Interviewer: The target is a DUF6664 domain-containing protein from Eubacteriales: MAKDLSFSTFLDEYDTDFFDYLSKTSTACHSETRYKELTEKIKTLYEQYPNVRKVLDVDRPCELSAEECTALSEVLKCKNEIANLELKEVYFKGCIDCVSYLKKLSIL

The starting binder is an antibody Fv: VH: QVQLQQSGPRLVRPSQTLSLTCAISGDSVTRRSSAWSWIRQSPSRGLEWLGRTSLPDPWLNDYAVSVKSRITVNPDTSRNQFTLQLNSVTPEDTALYYCARTDQLDPGSAIWGQGTLVTVSS VL: QSALTQPASVSGSPGQSITISCTGTSSNIGYDGQVSWYQQHPDKAPKVLLYEDSKRASGVSSRFSGSKSGNTASLTISGLQAEDQADYHCSSEDYYFRIVFGGGTKLTVL

Here is the predicted structure of the unmutated complex.
Amino acid sequence: MAKDLSFSTFLDEYDTDFFDYLSKTSTACHSETRYKELTEKIKTLYEQYPNVRKVLDVDRPCELSAEECTALSEVLKCKNEIANLELKEVYFKGCIDCVSYLKKLSIL
Amino acid sequence: QVQLQQSGPRLVRPSQTLSLTCAISGDSVTRRSSAWSWIRQSPSRGLEWLGRTSLPDPWLNDYAVSVKSRITVNPDTSRNQFTLQLNSVTPEDTALYYCARTDQLDPGSAIWGQGTLVTVSS
Amino acid sequence: QSALTQPASVSGSPGQSITISCTGTSSNIGYDGQVSWYQQHPDKAPKVLLYEDSKRASGVSSRFSGSKSGNTASLTISGLQAEDQADYHCSSEDYYFRIVFGGGTKLTVL
């Protein structure tokens, strides 16, 4: 009976705890220089264009000028690159977890 | 049920740093819809919002203009709590300090800690 | 001096209606900063009554209502009851999403 196989992976905690697991994994990139550059750029754009922050992160509608729309596009580009950095961390954590899982199943 | 439990000193000497902790149960400090705030209250100044930290990606910190040169609010994801540090305190910082959670998806459901009375005197 | 101006005290008799004003500036209430109202009984933490100018928090009686016009928000309590005796605070967001409070209003019933 396989119930004695226990280890901490996203396969064992898929439902509610899965996103908590991913959140912890993704924070590994938060010390990287590129991550810090991107987050400082977003913060600077939000200070200069609070209506962009209002639409994106406060989730309230407002009209944006053309200049504010350009800033919104820049924030979205930064957020996309941040998401790619975080996704990379999750991908490699999955690779590591898979090795451990296969070892517990005696496939490796 | 979300609950906030405060801890920290009740007496701080002038020029020192006031440090308070707010432990979270029933929720995660990394909840993206939530903001984690510190508010204080004194007879002379009434209610005063000091600052907050939130994770809309990136972590954002917002601070009241009156304290922004002296304040830091930090999440502690490993302990599921958040902290207040207020540097260079004076007797004017004597107040009842509250931590609070607000939720952008349910703004009417704000949760407050029990309050910590902090006295700044020699 | 508080960023938002409230009367220091108001009073009313049971059954009456009272209104508490909260006046800010063009950088907070006048900019369309969202207004909240809090009720605070002695020795207790403030409790949210209204948010987003006029929306009632869960469990709050329909006797409490709010409005906003220009730089001024108002809390109206109809059918005044003894348990409404408390301190009432307003708050507003400013343009940079900071929160500013009024000085508070002590409501006396009787």

Where do they meet?

Designer: On a mostly helical patch of the target. Every structure and outcome here is predicted, not measured. HC and LC mark the binder's heavy and light chains, each numbered sequentially.

In CDR-H2, HC P58 rests on target T39 and I42, and HC L60 on target Y46 and R53. Framework residue HC D62 forms a salt bridge with that arginine. In CDR-L3, LC F97 lies across target P50, R53, K54 and V58, while LC E93 pairs with target R60.

Interviewer: Is binding lost with HC D57->Y and LC F97->Y?

Designer: No, it's predicted to be preserved. HC Y57 trades a backbone hydrogen bond with target K79 for a hydrogen bond to target E86, which the aspartate may have repelled. LC Y97 keeps the phenylalanine's contacts. The start remains the incumbent, the design each mutant is built on and compared with.

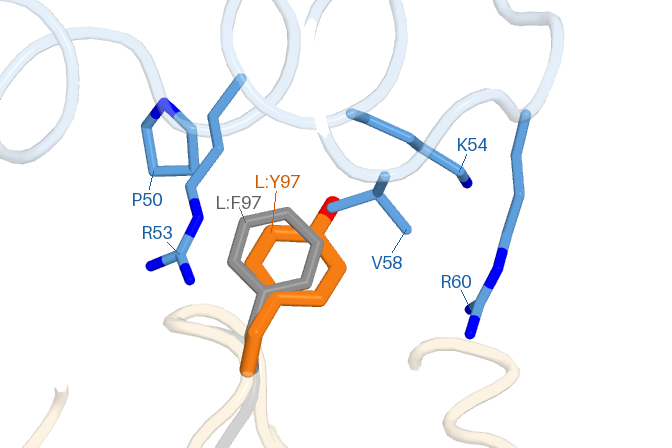
LC F97->Y, with the old side chain gray, the new one orange, and target P50, R53, K54 and V58 blue. Dashes in these pictures mark polar contacts in a single prediction; the text follows the consensus of the predictions, so the two can differ.

Interviewer: After HC L60->V and LC Y95->M, how well does it bind?

Designer: Much less well, by prediction. The original residues touch target Y46, R53 and P50, but the mutant cannot be placed reliably, and neither replacement can be blamed alone.

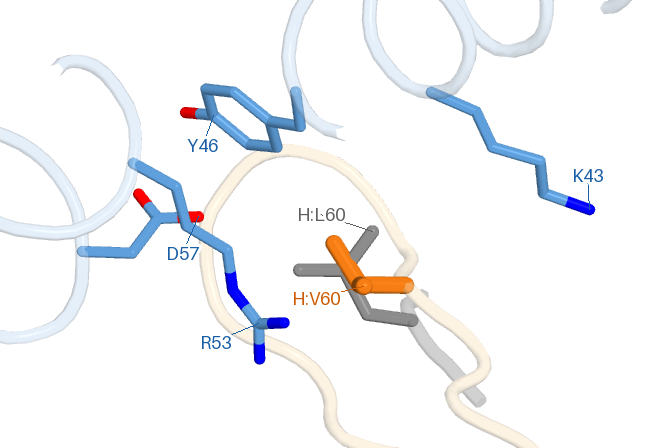
HC L60->V beside target K43, Y46, R53 and D57.

Interviewer: Up, down or flat: how does LC F97->R affect binding?

Designer: Down, in the model. No dependable pose emerges, but arginine would put positive charge beside target R53 and K54, where the ring offers nonpolar packing.

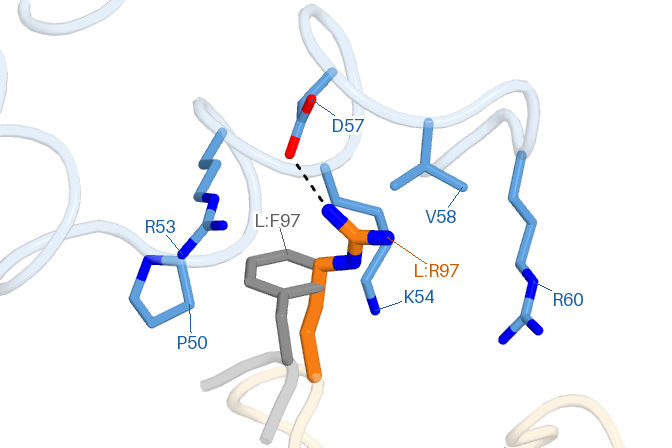
LC F97->R among target P50, R53, K54 and V58.

Interviewer: So if I introduce LC E93->N, does binding go down?

Designer: No, it's expected to hold steady. The salt bridge to target R60 goes, as does the hydrogen bond from HC Q104 to the backbone of target D57, so both seem dispensable here. The incumbent stays.

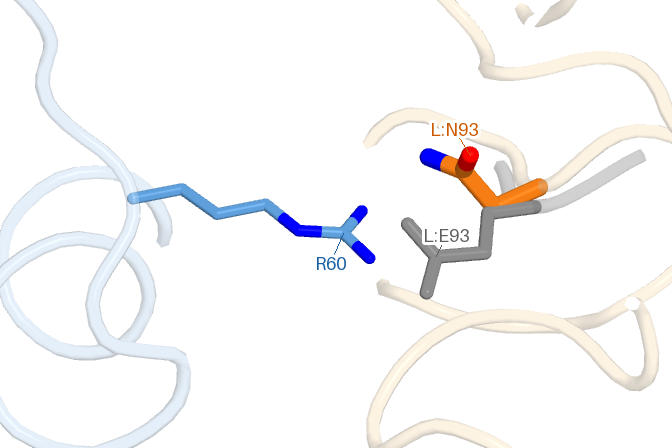
LC E93->N near target R60.

Interviewer: Is binding lost with LC F97->D?

Designer: Yes, predicted binding declines sharply, leaving no trustworthy pose. An acid might seem suited to target R53 and K54, but their side chains have long hydrocarbon stems. With target P50 and V58, they probably make a surface that prefers nonpolar bulk to either charge.

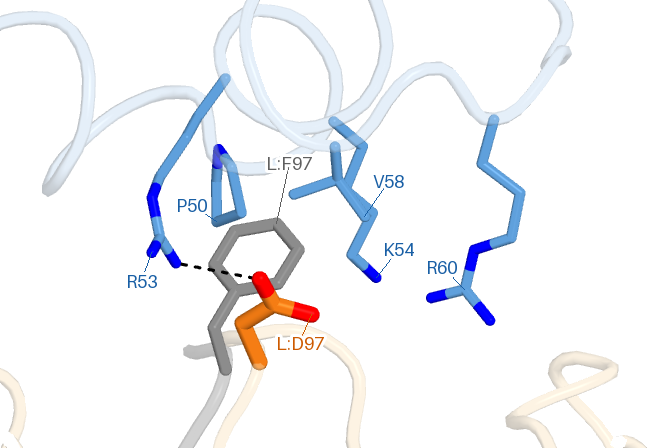
LC F97->D among target P50, R53, K54 and V58.

Interviewer: How well does it bind after LC Y95->K?

Designer: Better, the prediction says, and this becomes the incumbent. The tyrosine leans on target P50, which the lysine only grazes. Elsewhere, HC R31 gains a salt bridge to target D20 and HC T30 meets target S23, although HC D27 also nears that acid. The local contacts don't explain the gain.

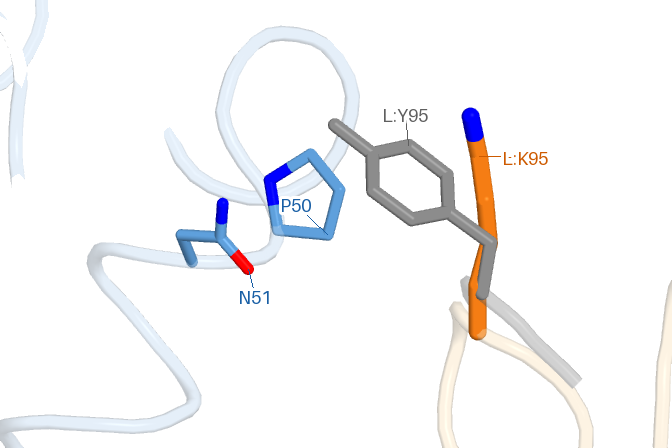
LC Y95->K beside target P50 and N51.

Interviewer: Up, down or flat for HC P58->I?

Designer: Up, as computed, so it joins LC K95 in the incumbent. Proline by now touches target Y35, T39, I42 and I82, while isoleucine settles on just T39 and I42. HC D57 gains a salt bridge to target K79, and the contacts with target D20 and S23 disappear. Removing proline's backbone constraint may let the loop seat better.

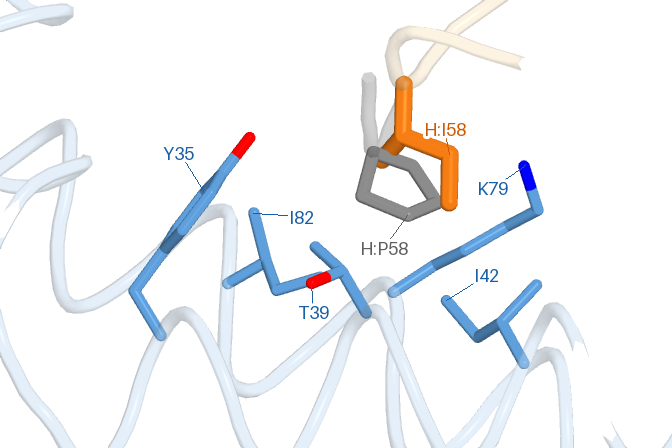
HC P58->I with target Y35, T39, I42, K79 and I82.

Interviewer: If I introduce HC D57->K and HC I58->M, does binding go down?

Designer: Yes, predicted binding drops steeply. HC K57 bonds to target D57 and the backbone of target L56, but gives up the salt bridge to target K79 while still lying against that lysine. HC M58 keeps target T39 and I42 and adds K43. Charge repulsion could be responsible, as could methionine's different shape.

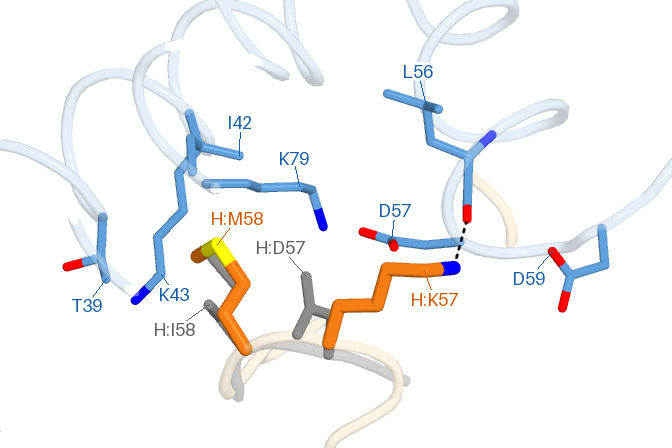
HC I58->M and HC D57->K with target T39, I42, K43, L56, D57 and K79.

Interviewer: Is binding lost with HC I58->V?

Designer: Yes, it declines greatly in the model. Valine still touches target T39 and I42 and adds I82, while HC L55 and HC W59 pick up target H30. Those contacts don't account for the loss. Perhaps being one carbon shorter changes how the loop sits.

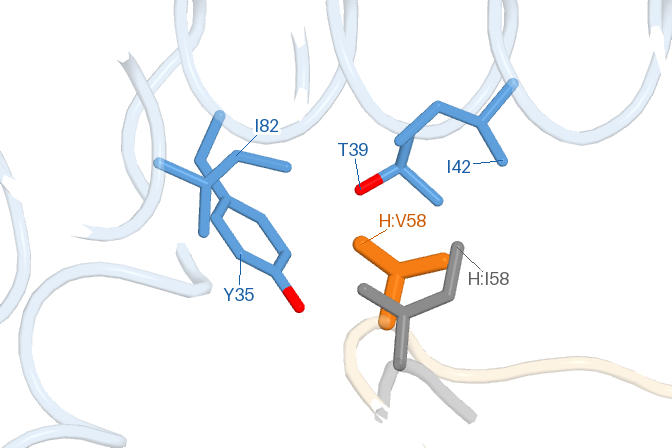
HC I58->V beside target Y35, T39, I42 and I82.

Interviewer: After LC E93->D, how well does it bind?

Designer: About as well as before, by prediction. The shorter acid still reaches target R60, and LC D32 gains a salt bridge with target K54. The incumbent keeps its glutamate.

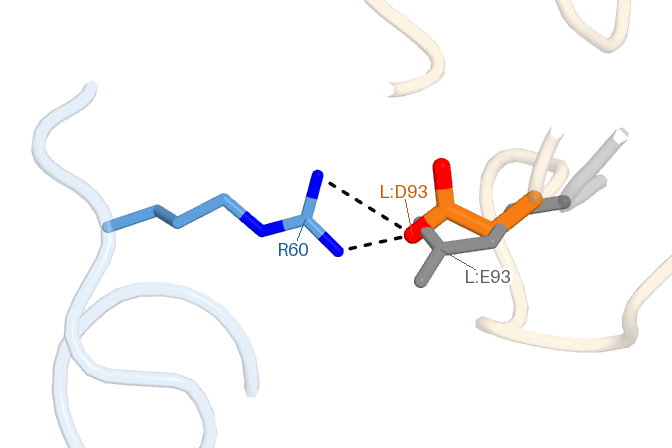
LC E93->D near target R60.

Interviewer: Up, down or flat for HC D57->G with HC L60->N?

Designer: Far down, as modelled. Glycine loses the salt bridge to target K79. Asparagine gives up leucine's packing against target Y46 and merely brushes target R53 and D57. Either loss could matter, and new contacts with target S23, T27 and E86 apparently don't compensate.

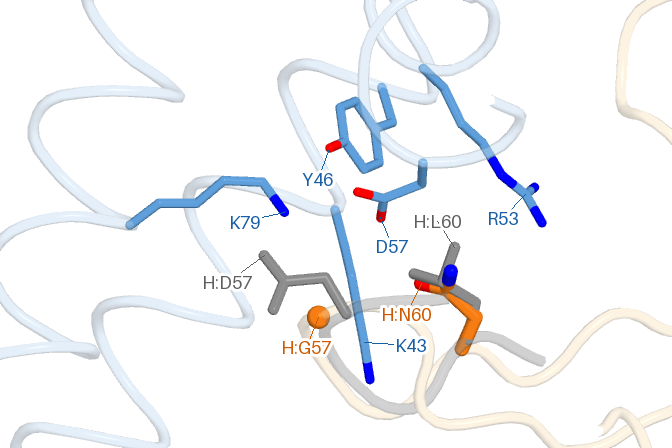
HC L60->N and HC D57->G with target Y46, R53, D57 and K79.

Interviewer: So if I pair HC D57->G with HC I58->L, does binding go down?

Designer: Yes, a large drop is predicted. Leucine still meets target T39 and I42, but the bridge to target K79 is gone and the binder shifts, picking up target H30 and E86. Glycine's flexibility or leucine's different branching might unsettle the loop, and this mutant can't separate them.

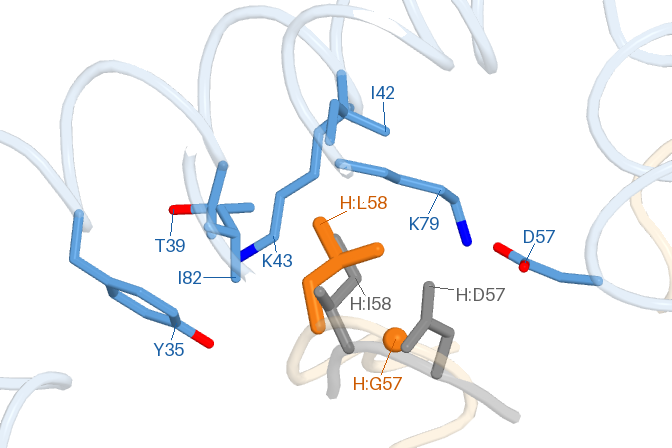
HC I58->L and HC D57->G with target T39, I42, K79 and I82.

Interviewer: Is binding lost with LC F97->L?

Designer: No, it's expected to be preserved, and the incumbent stands. Leucine lets go of target P50 and V58 but stays against R53 and K54. That suggests a sizeable hydrophobic side chain is enough, even without a ring.

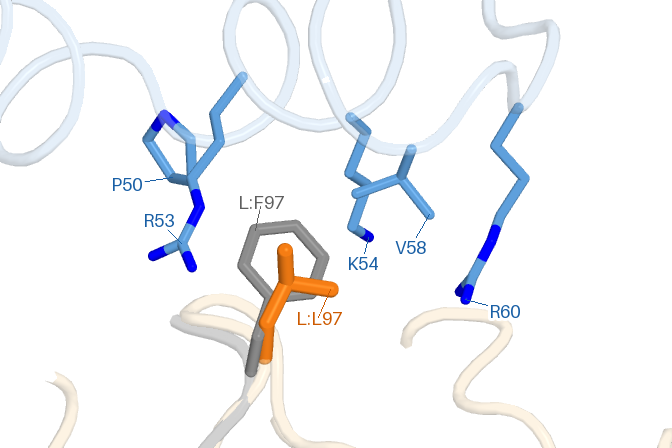
LC F97->L among target P50, R53, K54 and V58.

Interviewer: After HC P56->L and LC F97->P, how well does it bind?

Designer: Far less well, in the prediction. HC L56 keeps the contact with target D57, but LC P97 retains only target R53. The binder moves, and LC Q34 and LC E93 lose their bonds to target R60, which pairs with LC D32 instead. Proline may distort CDR-L3, though the HC replacement could contribute.

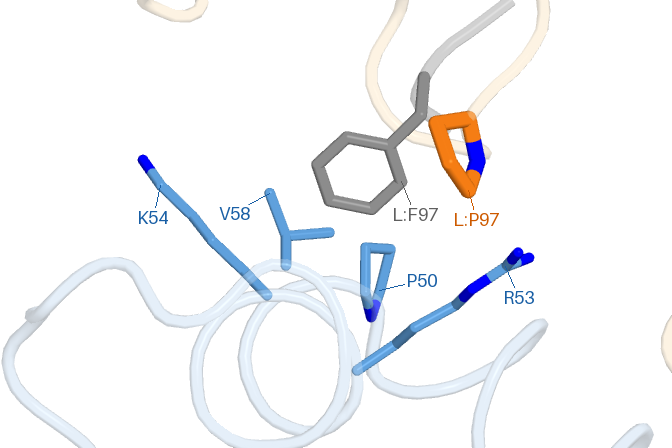
LC F97->P among target P50, R53, K54 and V58.

Interviewer: Up, down or flat for HC Q104->K with LC D53->V?

Designer: Up, as computed, and both enter the incumbent. In CDR-H3, the glutamine hydrogen-bonds to the backbone of target D57 and V58. Lysine keeps the first bond and adds a salt bridge to target D59, while LC D32 gains bridges to target K54 and R60. LC position 53, in CDR-L2, has no stable target contact before or after. The lysine's charge pairing is the likelier cause, but it isn't isolated.

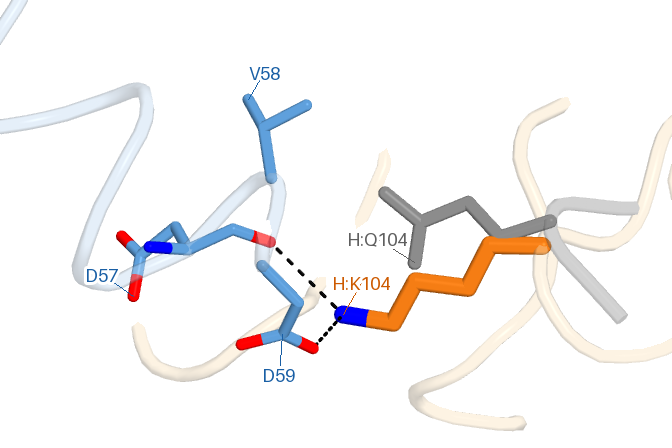
HC Q104->K beside target D57, V58 and D59.

Interviewer: If I introduce HC P56->F and LC Q34->Y, does binding go down?

Designer: Yes, predicted binding falls a long way. HC F56 still rests on target D57. In CDR-L1, LC Y34 touches target R60 without glutamine's hydrogen bond, and LC D32 loses its bridge to that arginine. The tyrosine may disrupt this polar network, though bulk at HC 56 could also hurt.

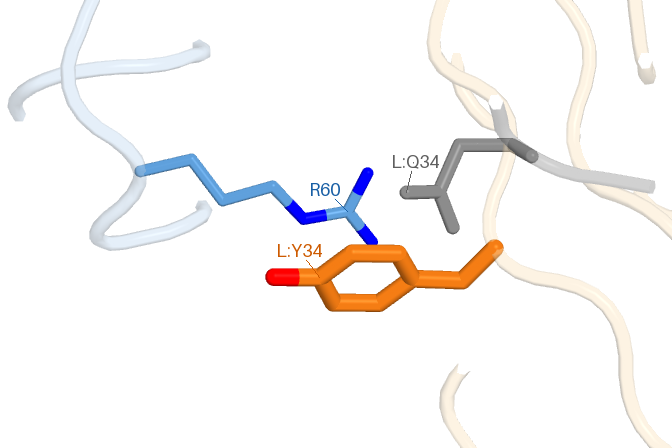
LC Q34->Y near target R60.

Interviewer: Which design comes out best overall?

Designer: The one carrying HC P58->I, HC Q104->K, LC D53->V and LC Y95->K. It has a confidently modelled interface and is predicted to bind far better than the start: VH: QVQLQQSGPRLVRPSQTLSLTCAISGDSVTRRSSAWSWIRQSPSRGLEWLGRTSLPDIWLNDYAVSVKSRITVNPDTSRNQFTLQLNSVTPEDTALYYCARTDKLDPGSAIWGQGTLVTVSS VL: QSALTQPASVSGSPGQSITISCTGTSSNIGYDGQVSWYQQHPDKAPKVLLYEVSKRASGVSSRFSGSKSGNTASLTISGLQAEDQADYHCSSEDKYFRIVFGGGTKLTVL

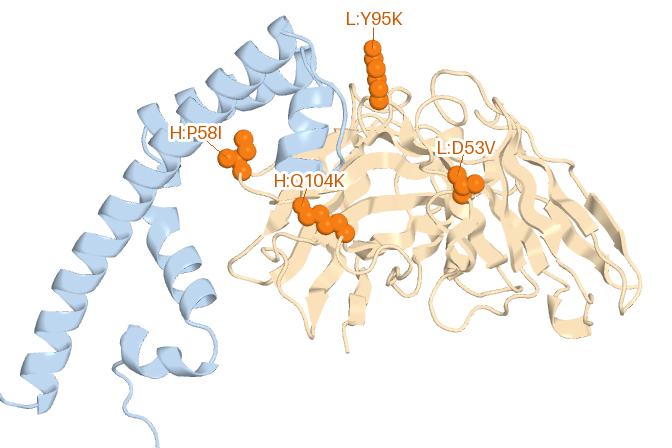
The whole final complex, with the target pale blue, the binder pale orange, and side chains that differ from the start as orange spheres.

Interviewer: What does this target want from a binder?

Designer: The predictions favor hydrophobic packing bordered by matched charges. The packing comes from isoleucine at HC 58 against target T39, I42 and K43, leucine at HC 60 against target Y46 and R53, and phenylalanine at LC 97 across target P50, R53, K54 and V58. Leucine, and apparently tyrosine, can stand in at LC 97.

Around these, they favor HC D57 facing target K79, HC K104 facing target D59, and LC D32 and LC Q34 holding target R60, though none is tested alone. Lysine is preferred to tyrosine at LC 95 for unclear reasons, and LC 93 tolerates aspartate or asparagine.

They argue most directly against charge at LC 97 and valine at HC 58. From paired replacements only, they also discourage bulk at HC 56, glycine or lysine at HC 57, smaller or polar residues at HC 60, tyrosine at LC 34 and proline at LC 97.